The target is a bacterial transcriptional regulator of the HxlR family.

Target sequence: MKINRSNCPLASALDIVGDKWSLLVIRDLFLGKKTFTEFLKSPEKIATNILANRLETLSKKGLLKYTKLPNDQKTKIYYLTDKGIDMYPIIYEMINWSSRNINMEFGHTGKVLINHFENTQQEIVIADAQSAYRSERLDILAHSS

Starting antibody Fv, numbered sequentially along each chain: VH: EVQLVESGGGLVQPGGSLRLSCAASGFTIKKFFIHWVRQAPGKGLEWVGWIYPKDGDTDYADSVKGRFTISADTSKNTAYLQMNSLRAEDTAVYYCARLQMSEDYWGQGTLVTVSS VL: DIQMTQSPSSLSASVGDRVTITCRASQDSGFFLAWYQQKPGKAPKLLIYSAYLLSSGVPSRFSGSGSGTDFTLTISSLQPEDFATYYCQQSFTSPYTFGQGTKVEIK

The predicted pose of the binder on its target:
């Protein structure tokens, strides 16, 4: 069992996802990335040892799992649990906070997301992202059996 | 209530220029990506480019890059497609569109014919 | 640039048939895959967004699936009004790209 710094709910959440990488891995799963190699291609250029550690920690904390295809036992296919899917509203709010409070030129994908968030009700944005992901997870699990 | 209306199409000679307009109503174009999509007679859809009028950023398909320029006048709620050095293969119906993740709005299209 | 290849280019089917159209991306497109329907003389119309989700007003006989590079549009029971051309489009990276289209003809 990990050592908890306090009983504060915010501190407890940060003990799981409060590093520079864990929420980016979850973001990448919501963008359809599923494999170690795909996560390494993200523009933030996560080091392999850090990525391996973050995937292990998020798995142990119940935010993600992996499976394998019947014909490829070397490649882990990662997917979010319902607990992991429930992180999307946090990512949504961090993007909105960045849009309002950080003065920089964001990349194209960021501009598209910010534009979508500004012009669509929050409940719809979150439900759509989570529903599309759950549909993909069903496909992943169907093909792994 | 969301509408997009293209205008400015017509016949033009190869090497010529033409400017298309996309007049928007029912929304403020500054807040949205506006796309141009074309369709040659009997052919499929080809994405031409987009503009984000909020910051003026644009991108273009390789087939038109350097020859076409997308611009916007937010005070007139209108986007433009400036087409230079036109070729026969640019002959198409040109649509402007507001393409979002969950919804789309298209104009009726305007025909551009590039012929001698 | 991501190239989108649809299969088949055309098909003929009867009312009530199950129709499947595939779209293959040359590179990872995540979930940013849309399906459009276009009838002759009309602008295209969005059917499916985010690979899986039905646009408003689209009948439940339409469904989409896939992520990454391989995507499928299915019409579970073809209706006379489904005679149209279907296009996939990726919007994962700019420049955006359409597939070449699949024409569905009703026998």
């Amino acid at each position: 069992m990990k050592i908890n710094r306090s009983n504060c709910p915010l501190a407890s959440a940060l003990d799981i996802v409060g590093d520079k990488w864990s929420l980016l891995v979850i973001r990448d799963l919501f963008l359809g990335k599923k494999t170690f190699t795909e996560f390494l291609k993200s523009p933030e250029k996560i080091a392999t040892n850090i990525l391996a550690n973050r995937l292990e920690t998020l798995s142990k904390k119940g935010l993600l799992k992996y499976t394998k295809l019947p014909n490829d036992q070397k490649t882990k296919i990662y997917y979010l649990t319902d607990k992991g899917i429930d992180m999307y509203p946090i990512i949504y709010e961090m993007i909105n906070w960045s849009s309002r409070n950080i003065n920089m030129e964001f990349g194209h994908t960021g501009k598209v997301l910010i534009n979508h968030f500004e012009n669509t009700q929050q409940e719809i944005v979150i439900a759509d992202a989570q529903s599309a992901y759950r549909s993909e997870r069903l496909d992943i699990l169907a093909h792994s059996s | 209530e969301v509408q997009l209306v293209e205008s400015g199409g017509g016949l033009v000679q190869p090497g010529g220029s033409l400017r298309l307009s996309c007049a928007a109503s029912g929304f403020t174009i500054k807040k949205f990506f506006i796309h141009w999509v074309r369709q040659a007679p009997g052919k499929g859809l080809e994405w031409v480019g987009w503009i984000y009028p909020k910051d003026g950023d644009t991108d273009y398909a390789d087939s038109v890059k350097g020859r076409f320029t997308i611009s916007a006048d937010t005070s007139k709620n209108t986007a433009y497609l400036q087409m230079n050095s036109l070729r026969a293969e640019d002959t198409a119906v040109y649509y402007c569109a507001r393409l979002q993740m969950s919804e789309d709005y298209w104009g009726q299209g305007t025909l551009v014919t590039v012929s001698s | 640039d991501i190239q989108m290849t649809q299969s088949p280019s055309s098909l003929s089917a009867s009312v009530g048939d199950r129709v499947t159209i595939t779209c293959r991306a040359s590179q990872d497109s995540g979930f940013f895959l849309a399906w459009y329907q276009q009838k002759p003389g009309k602008a295209p119309k969005l059917l499916i967004y985010s690979a899986y989700l039905l646009s408003s007003g689209v009948p439940s006989r339409f469904s989409g699936s896939g992520s990454g590079t391989d995507f499928t549009l299915t019409i579970s029971s073809l209706q006379p009004e489904d005679f149209a051309t279907y296009y996939c489009q990726q919007s994962f990276t700019s420049p955006y790209t359409f597939g070449q289209g699949t024409k569905v003809e009703i026998k």

All structures and outcomes here are computed predictions, not laboratory measurements.

## Mutant 1: Two heavy-chain loops

Heavy-chain M101 rests against target H116, S102 grazes target H116 and D128, and G56 makes no lasting contact. What do heavy-chain G56D, M101I and S102N do together?

Prediction: They are expected to enhance affinity, and this mutant becomes the baseline. Heavy-chain I101 touches target V112 as well as H116, N102 settles against that histidine, and D56 stays clear. Light-chain S94 also meets target H108. Fuller packing along the target helix may explain the gain, though no change is isolated.

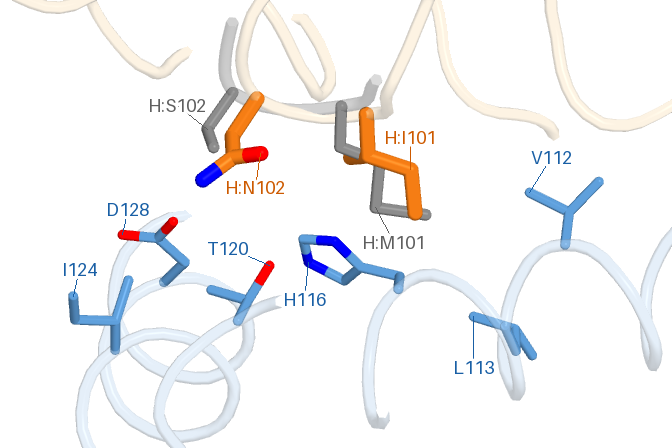
Heavy-chain M101I and S102N near target V112 and H116, with old side chains gray, new ones orange and target residues blue. Dashes in these pictures mark polar contacts in a single prediction; some don't hold up in repeat predictions, and the text doesn't count them.

## Mutant 2: Two rings and an aspartate

Heavy-chain F33 lies against target H108, K111, V112 and N115. Light-chain Y49 packs and hydrogen-bonds with target D128, while light-chain D28 has no regular partner. How does heavy-chain F33H fare alongside light-chain D28T and Y49S?

Prediction: Predicted affinity decreases, so the baseline stays. Heavy-chain H33 hydrogen-bonds to target H108 but lets go of V112 and N115. Light-chain T28 bonds to target E38, while light-chain S49 loses target D128. The new polar contacts probably cannot repay the lost aromatic packing.

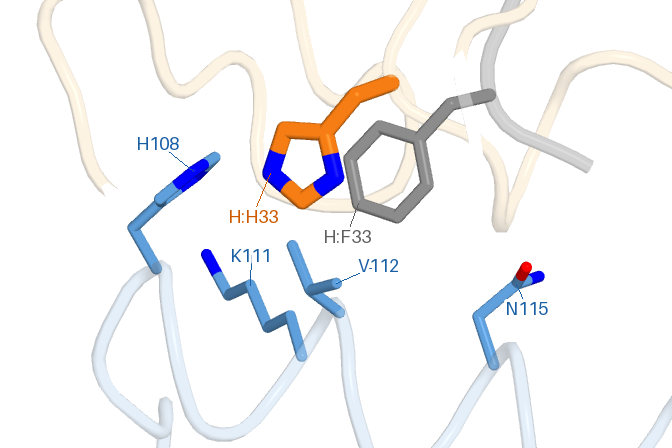
Heavy-chain F33H among target H108, K111, V112 and N115.

## Mutant 3: Position 52 in both chains

Heavy-chain Y52 touches target N115, and heavy-chain Q100 brushes target N119. Light-chain Y52 lies along target S135, E136 and D139, hydrogen-bonding to the last. What follows from heavy-chain Y52P and Q100R with light-chain Y52F?

Prediction: The mutant is strongly disfavored by the calculation and is dropped. It cannot be placed reliably on the target, so contacts offer no explanation. Proline restricts the backbone and might distort CDR-H2, but any of the changes could contribute.

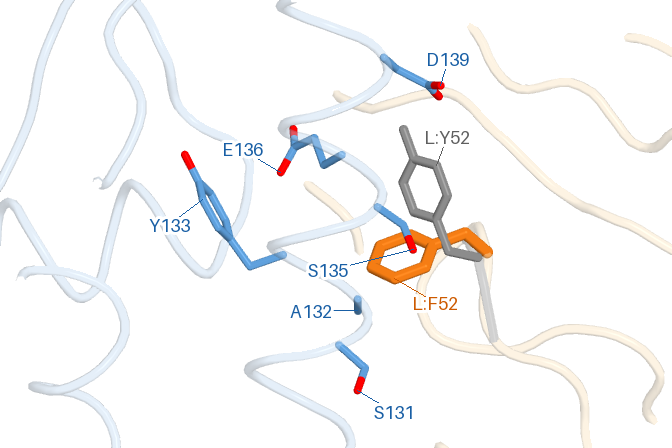
Light-chain Y52F, overlaid on the baseline's pose, near target S135, E136 and D139.

## Mutant 4: Three separate loops

In the baseline, light-chain F31 only skims target L31, and neither heavy-chain P53 nor light-chain T93 holds a contact. What happens with heavy-chain P53L plus light-chain F31M and T93S?

Prediction: This mutant is predicted to bind more tightly, and all three changes enter the baseline. Light-chain M31 forms a backbone-to-backbone hydrogen bond with target L31 and nestles among L31, G32, A132 and E136. A slimmer side chain may fit here better than a ring, although the other changes could help by shaping their loops.

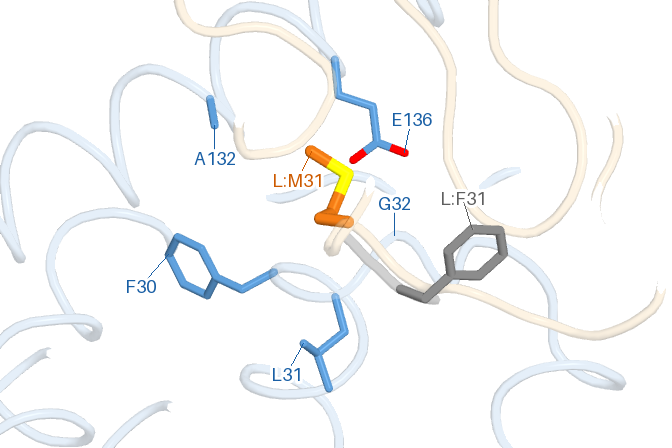
Light-chain F31M beside target L31, G32, A132 and E136.

## Mutant 5: A charge, a hydroxyl and a ring

Heavy-chain D55 forms a salt bridge with target K111. Light-chain Y52 hydrogen-bonds to target D139, and the light-chain F92 backbone to target T109. What is the effect of heavy-chain D55G with light-chain Y52F and F92L?

Prediction: The set is predicted to be harmful and is left behind. Heavy-chain G55 holds target K111 only by a backbone hydrogen bond. Light-chain F52 keeps its packing but has no hydroxyl to bond with, and light-chain L92 touches target T109, V112 and L113. The cost may lie in weaker polar contacts, or in light-chain M31 slipping off target L31 and G32.

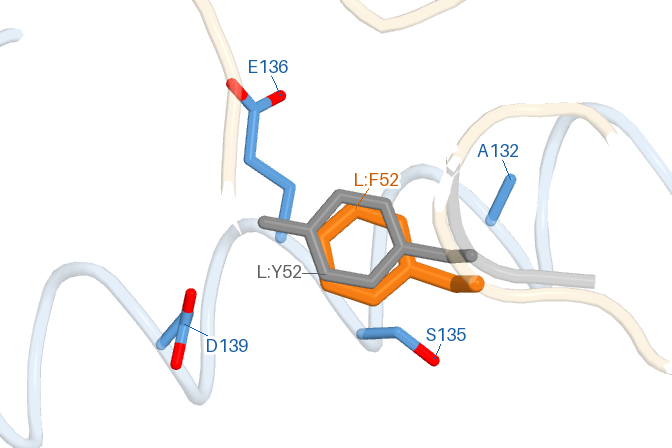
Light-chain Y52F against target S135, E136 and D139.

## Mutant 6: Heavy-chain position 100

Heavy-chain Q100 has no persistent contact in this baseline. Does adding a negative charge through Q100D matter?

Prediction: The change is predicted to be harmless but brings no clear gain, so it is not kept. The aspartate also stays off the target, which probably explains the indifference.

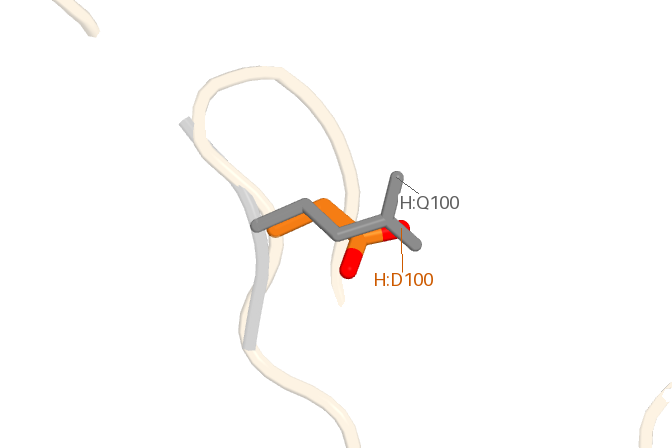
Heavy-chain Q100D, with no target residue near enough to show.

## Mutant 7: Light-chain position 49

Light-chain Y49, a framework residue, leans on target D128 and hydrogen-bonds to it. What if Y49R offers that acid a positive charge?

Prediction: Arginine is expected to reduce affinity, and tyrosine stays. A salt bridge to target D128 does form, but the packing disappears. An ion pair must compete with water, and here it seems worth less than a ring that both packs and bonds.

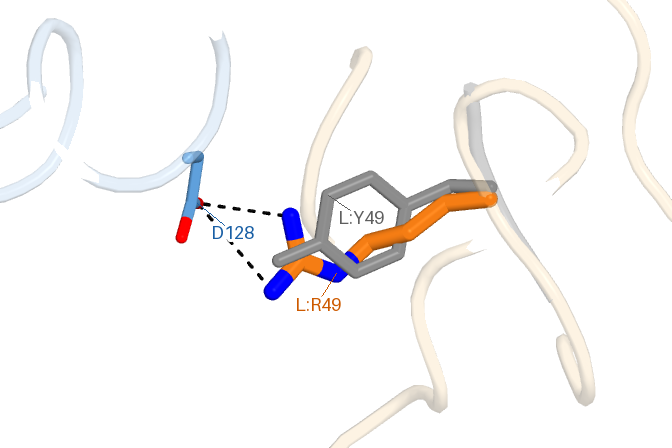
Light-chain Y49R facing target D128.

## Mutant 8: Along CDR-L3

Light-chain S94 and Y96 both touch target H108, the tyrosine adding a hydrogen bond. The light-chain F92 backbone bonds to target T109. How do light-chain F92L, S94D and Y96V compare?

Prediction: The mutant is predicted to bind more weakly, leaving the baseline in place. Light-chain L92 keeps the backbone bond, but D94 hardly reaches target H108 and V96 loses contact. Heavy-chain F33 also comes away from that histidine, so stripping its partners is a plausible cause.

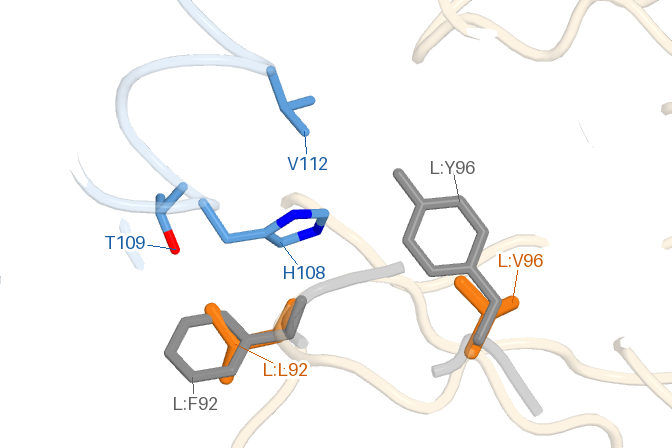
Light-chain F92L and Y96V near target H108, T109 and V112.

## Mutant 9: Light-chain position 96

Light-chain Y96 gives target H108 both packing and a hydrogen bond. What does Y96E do on its own?

Prediction: Predicted affinity increases, and the change joins the baseline. Glutamate preserves both interactions, and its carboxylate may be a better partner for histidine than the hydroxyl is. Nearby, light-chain F32 gains packing with target V112 and light-chain F92 with target T109, which may also contribute.

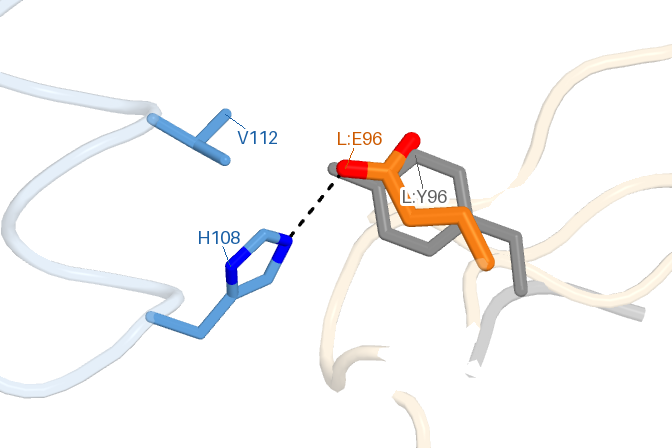
Light-chain Y96E beside target H108 and V112.

## Mutant 10: CDR-L2 and CDR-L3

Light-chain L53 covers target D128, S131 and A132. Light-chain F92 and S94 touch target T109 and H108, respectively. Where do light-chain L53M, F92G and S94K lead?

Prediction: They are disfavored by the calculation and discarded. Light-chain M53 and K94 keep the same partners, while G92 has only a backbone bond to target T109. Heavy-chain F33 loses target V112, and light-chain M31 trades target A132 and E136 for G32. Thinner packing overall may be responsible.

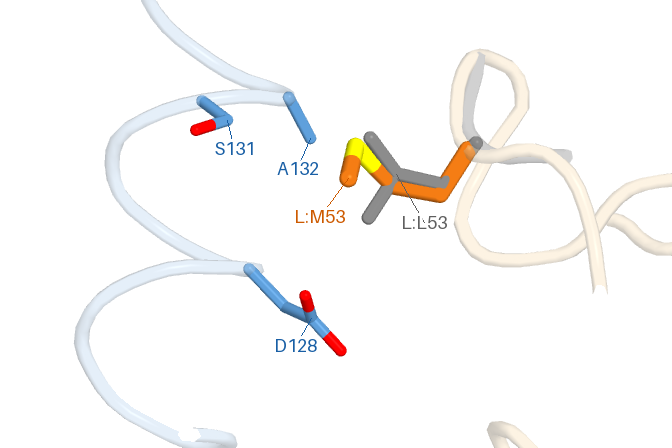
Light-chain L53M over target D128, S131 and A132.

## Mutant 11: Light-chain position 31

Light-chain M31 now reaches target L31, A132 and E136. What comes of shortening it with M31T?

Prediction: Predicted affinity is about unchanged, and methionine remains. Threonine touches only target L31, suggesting that the longer reach to A132 and E136 adds little.

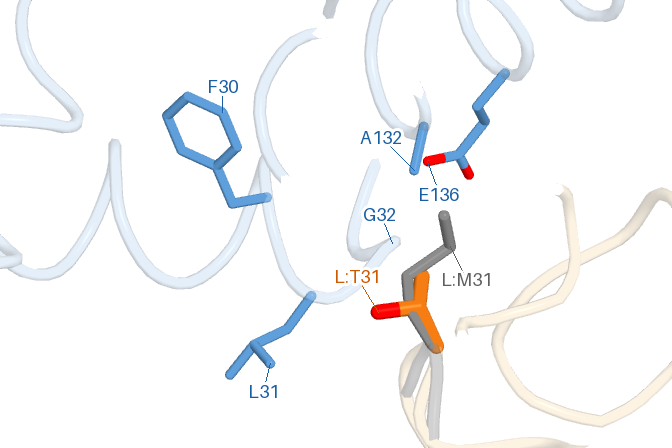
Light-chain M31T near target L31, A132 and E136.

## Mutant 12: CDR-H2 and CDR-L2

Heavy-chain Y52 touches target N115, and heavy-chain K54 pairs with the charge of target E118. Light-chain Y52 spans target S135, E136 and D139, bonding to the last. What about heavy-chain Y52F and K54F with light-chain Y52H?

Prediction: The calculation has no real preference, so the baseline stands. Heavy-chain F52 touches target K111 and N115, and heavy-chain F54 replaces the salt bridge with packing against target I114 and E118. Light-chain H52 leaves target D139 but hydrogen-bonds to S135 and E136. Gains and losses appear to cancel.

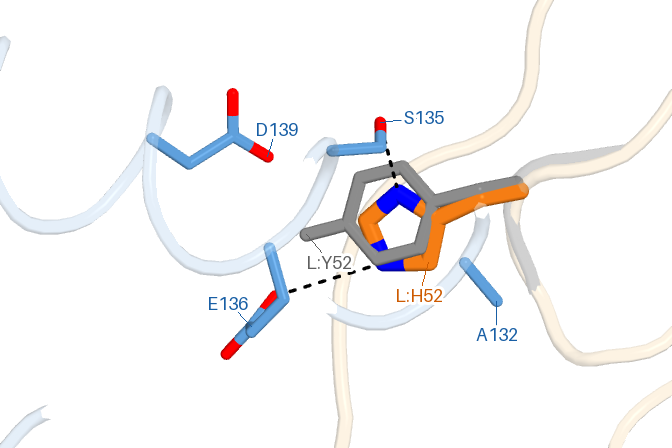
Light-chain Y52H alongside target S135, E136 and D139.

## Mutant 13: CDR-H1 and CDR-H3

Heavy-chain F32 rests on target N119, Q100 grazes target N115, N119 and T120, and D104 has no stable contact. Do heavy-chain F32Y, Q100D and D104A shift the balance?

Prediction: Together they are predicted to be harmless, with no clear benefit, and none is adopted. Heavy-chain Y32 still rests on target N119, D100 makes only glancing contact, and A104 makes none. These positions probably offer the target much the same surface as before.

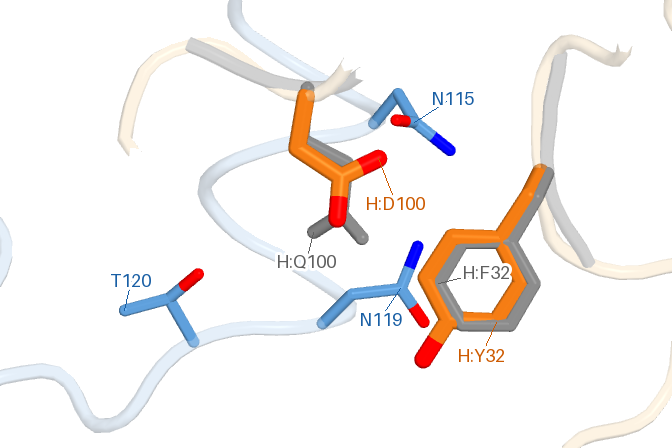
Heavy-chain F32Y and Q100D near target N115, N119 and T120.

## Mutant 14: Three polar replacements

Heavy-chain I101 touches target V112 and H116. Light-chain L53 covers target D128, S131 and A132, and light-chain F92 meets target T109. What results from heavy-chain I101Q with light-chain L53R and F92N?

Prediction: Weaker binding is predicted, and the changes are set aside. Heavy-chain Q101 keeps both partners, light-chain R53 gains a salt bridge to target D128 and a hydrogen bond to S131, and the light-chain N92 backbone bonds to target T109. These contacts do not readily explain the decline. Partly burying polar groups may cost more than their bonds return.

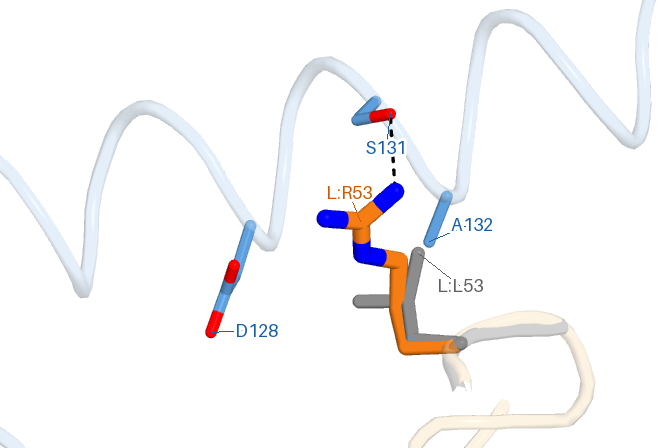
Light-chain L53R beside target D128, S131 and A132.

## What the predictions favor

The best design is mutant 9, predicted to bind far more tightly than the start. It carries heavy-chain P53L, G56D, M101I and S102N with light-chain F31M, T93S and Y96E.

Final sequence: VH: EVQLVESGGGLVQPGGSLRLSCAASGFTIKKFFIHWVRQAPGKGLEWVGWIYLKDDDTDYADSVKGRFTISADTSKNTAYLQMNSLRAEDTAVYYCARLQINEDYWGQGTLVTVSS VL: DIQMTQSPSSLSASVGDRVTITCRASQDSGMFLAWYQQKPGKAPKLLIYSAYLLSSGVPSRFSGSGSGTDFTLTISSLQPEDFATYYCQQSFSSPETFGQGTKVEIK

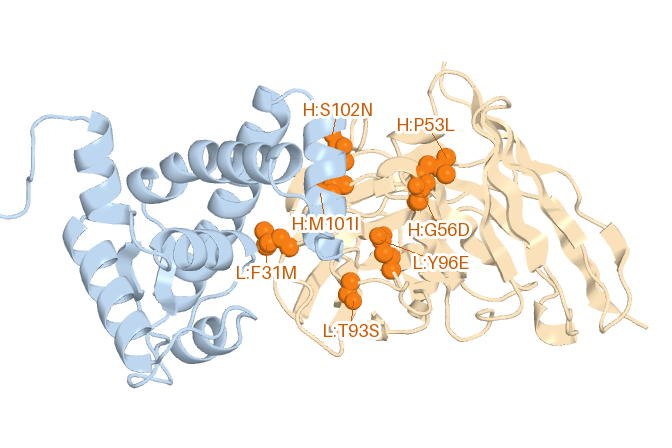
The final complex, with the target pale blue, the binder pale orange and side chains that differ from the start as orange spheres.

Along target H108 to N119, the predictions favor close packing with well-placed polar partners. Aromatic heavy-chain F33 and W50 flank target H108, while hydrophobic heavy-chain I101 and polar N102 cover target H116. Light-chain position 96 does best with a side chain that hydrogen-bonds to target H108, and glutamate there is the only gain traced to a single change.

Along target D128 to D139, they favor tyrosine at light-chain 49, a ring able to hydrogen-bond at light-chain 52, and probably a nonpolar residue at light-chain 53. Light-chain 31 accepts methionine or threonine, and heavy-chain 100 glutamine or aspartate.

The predictions argue against trading packing for a salt bridge to target D128, or leaving target H108 short of partners. Replacing light-chain F92 or heavy-chain F33, and placing proline at heavy-chain 52, also look risky, though these changes are seen only in combination with others.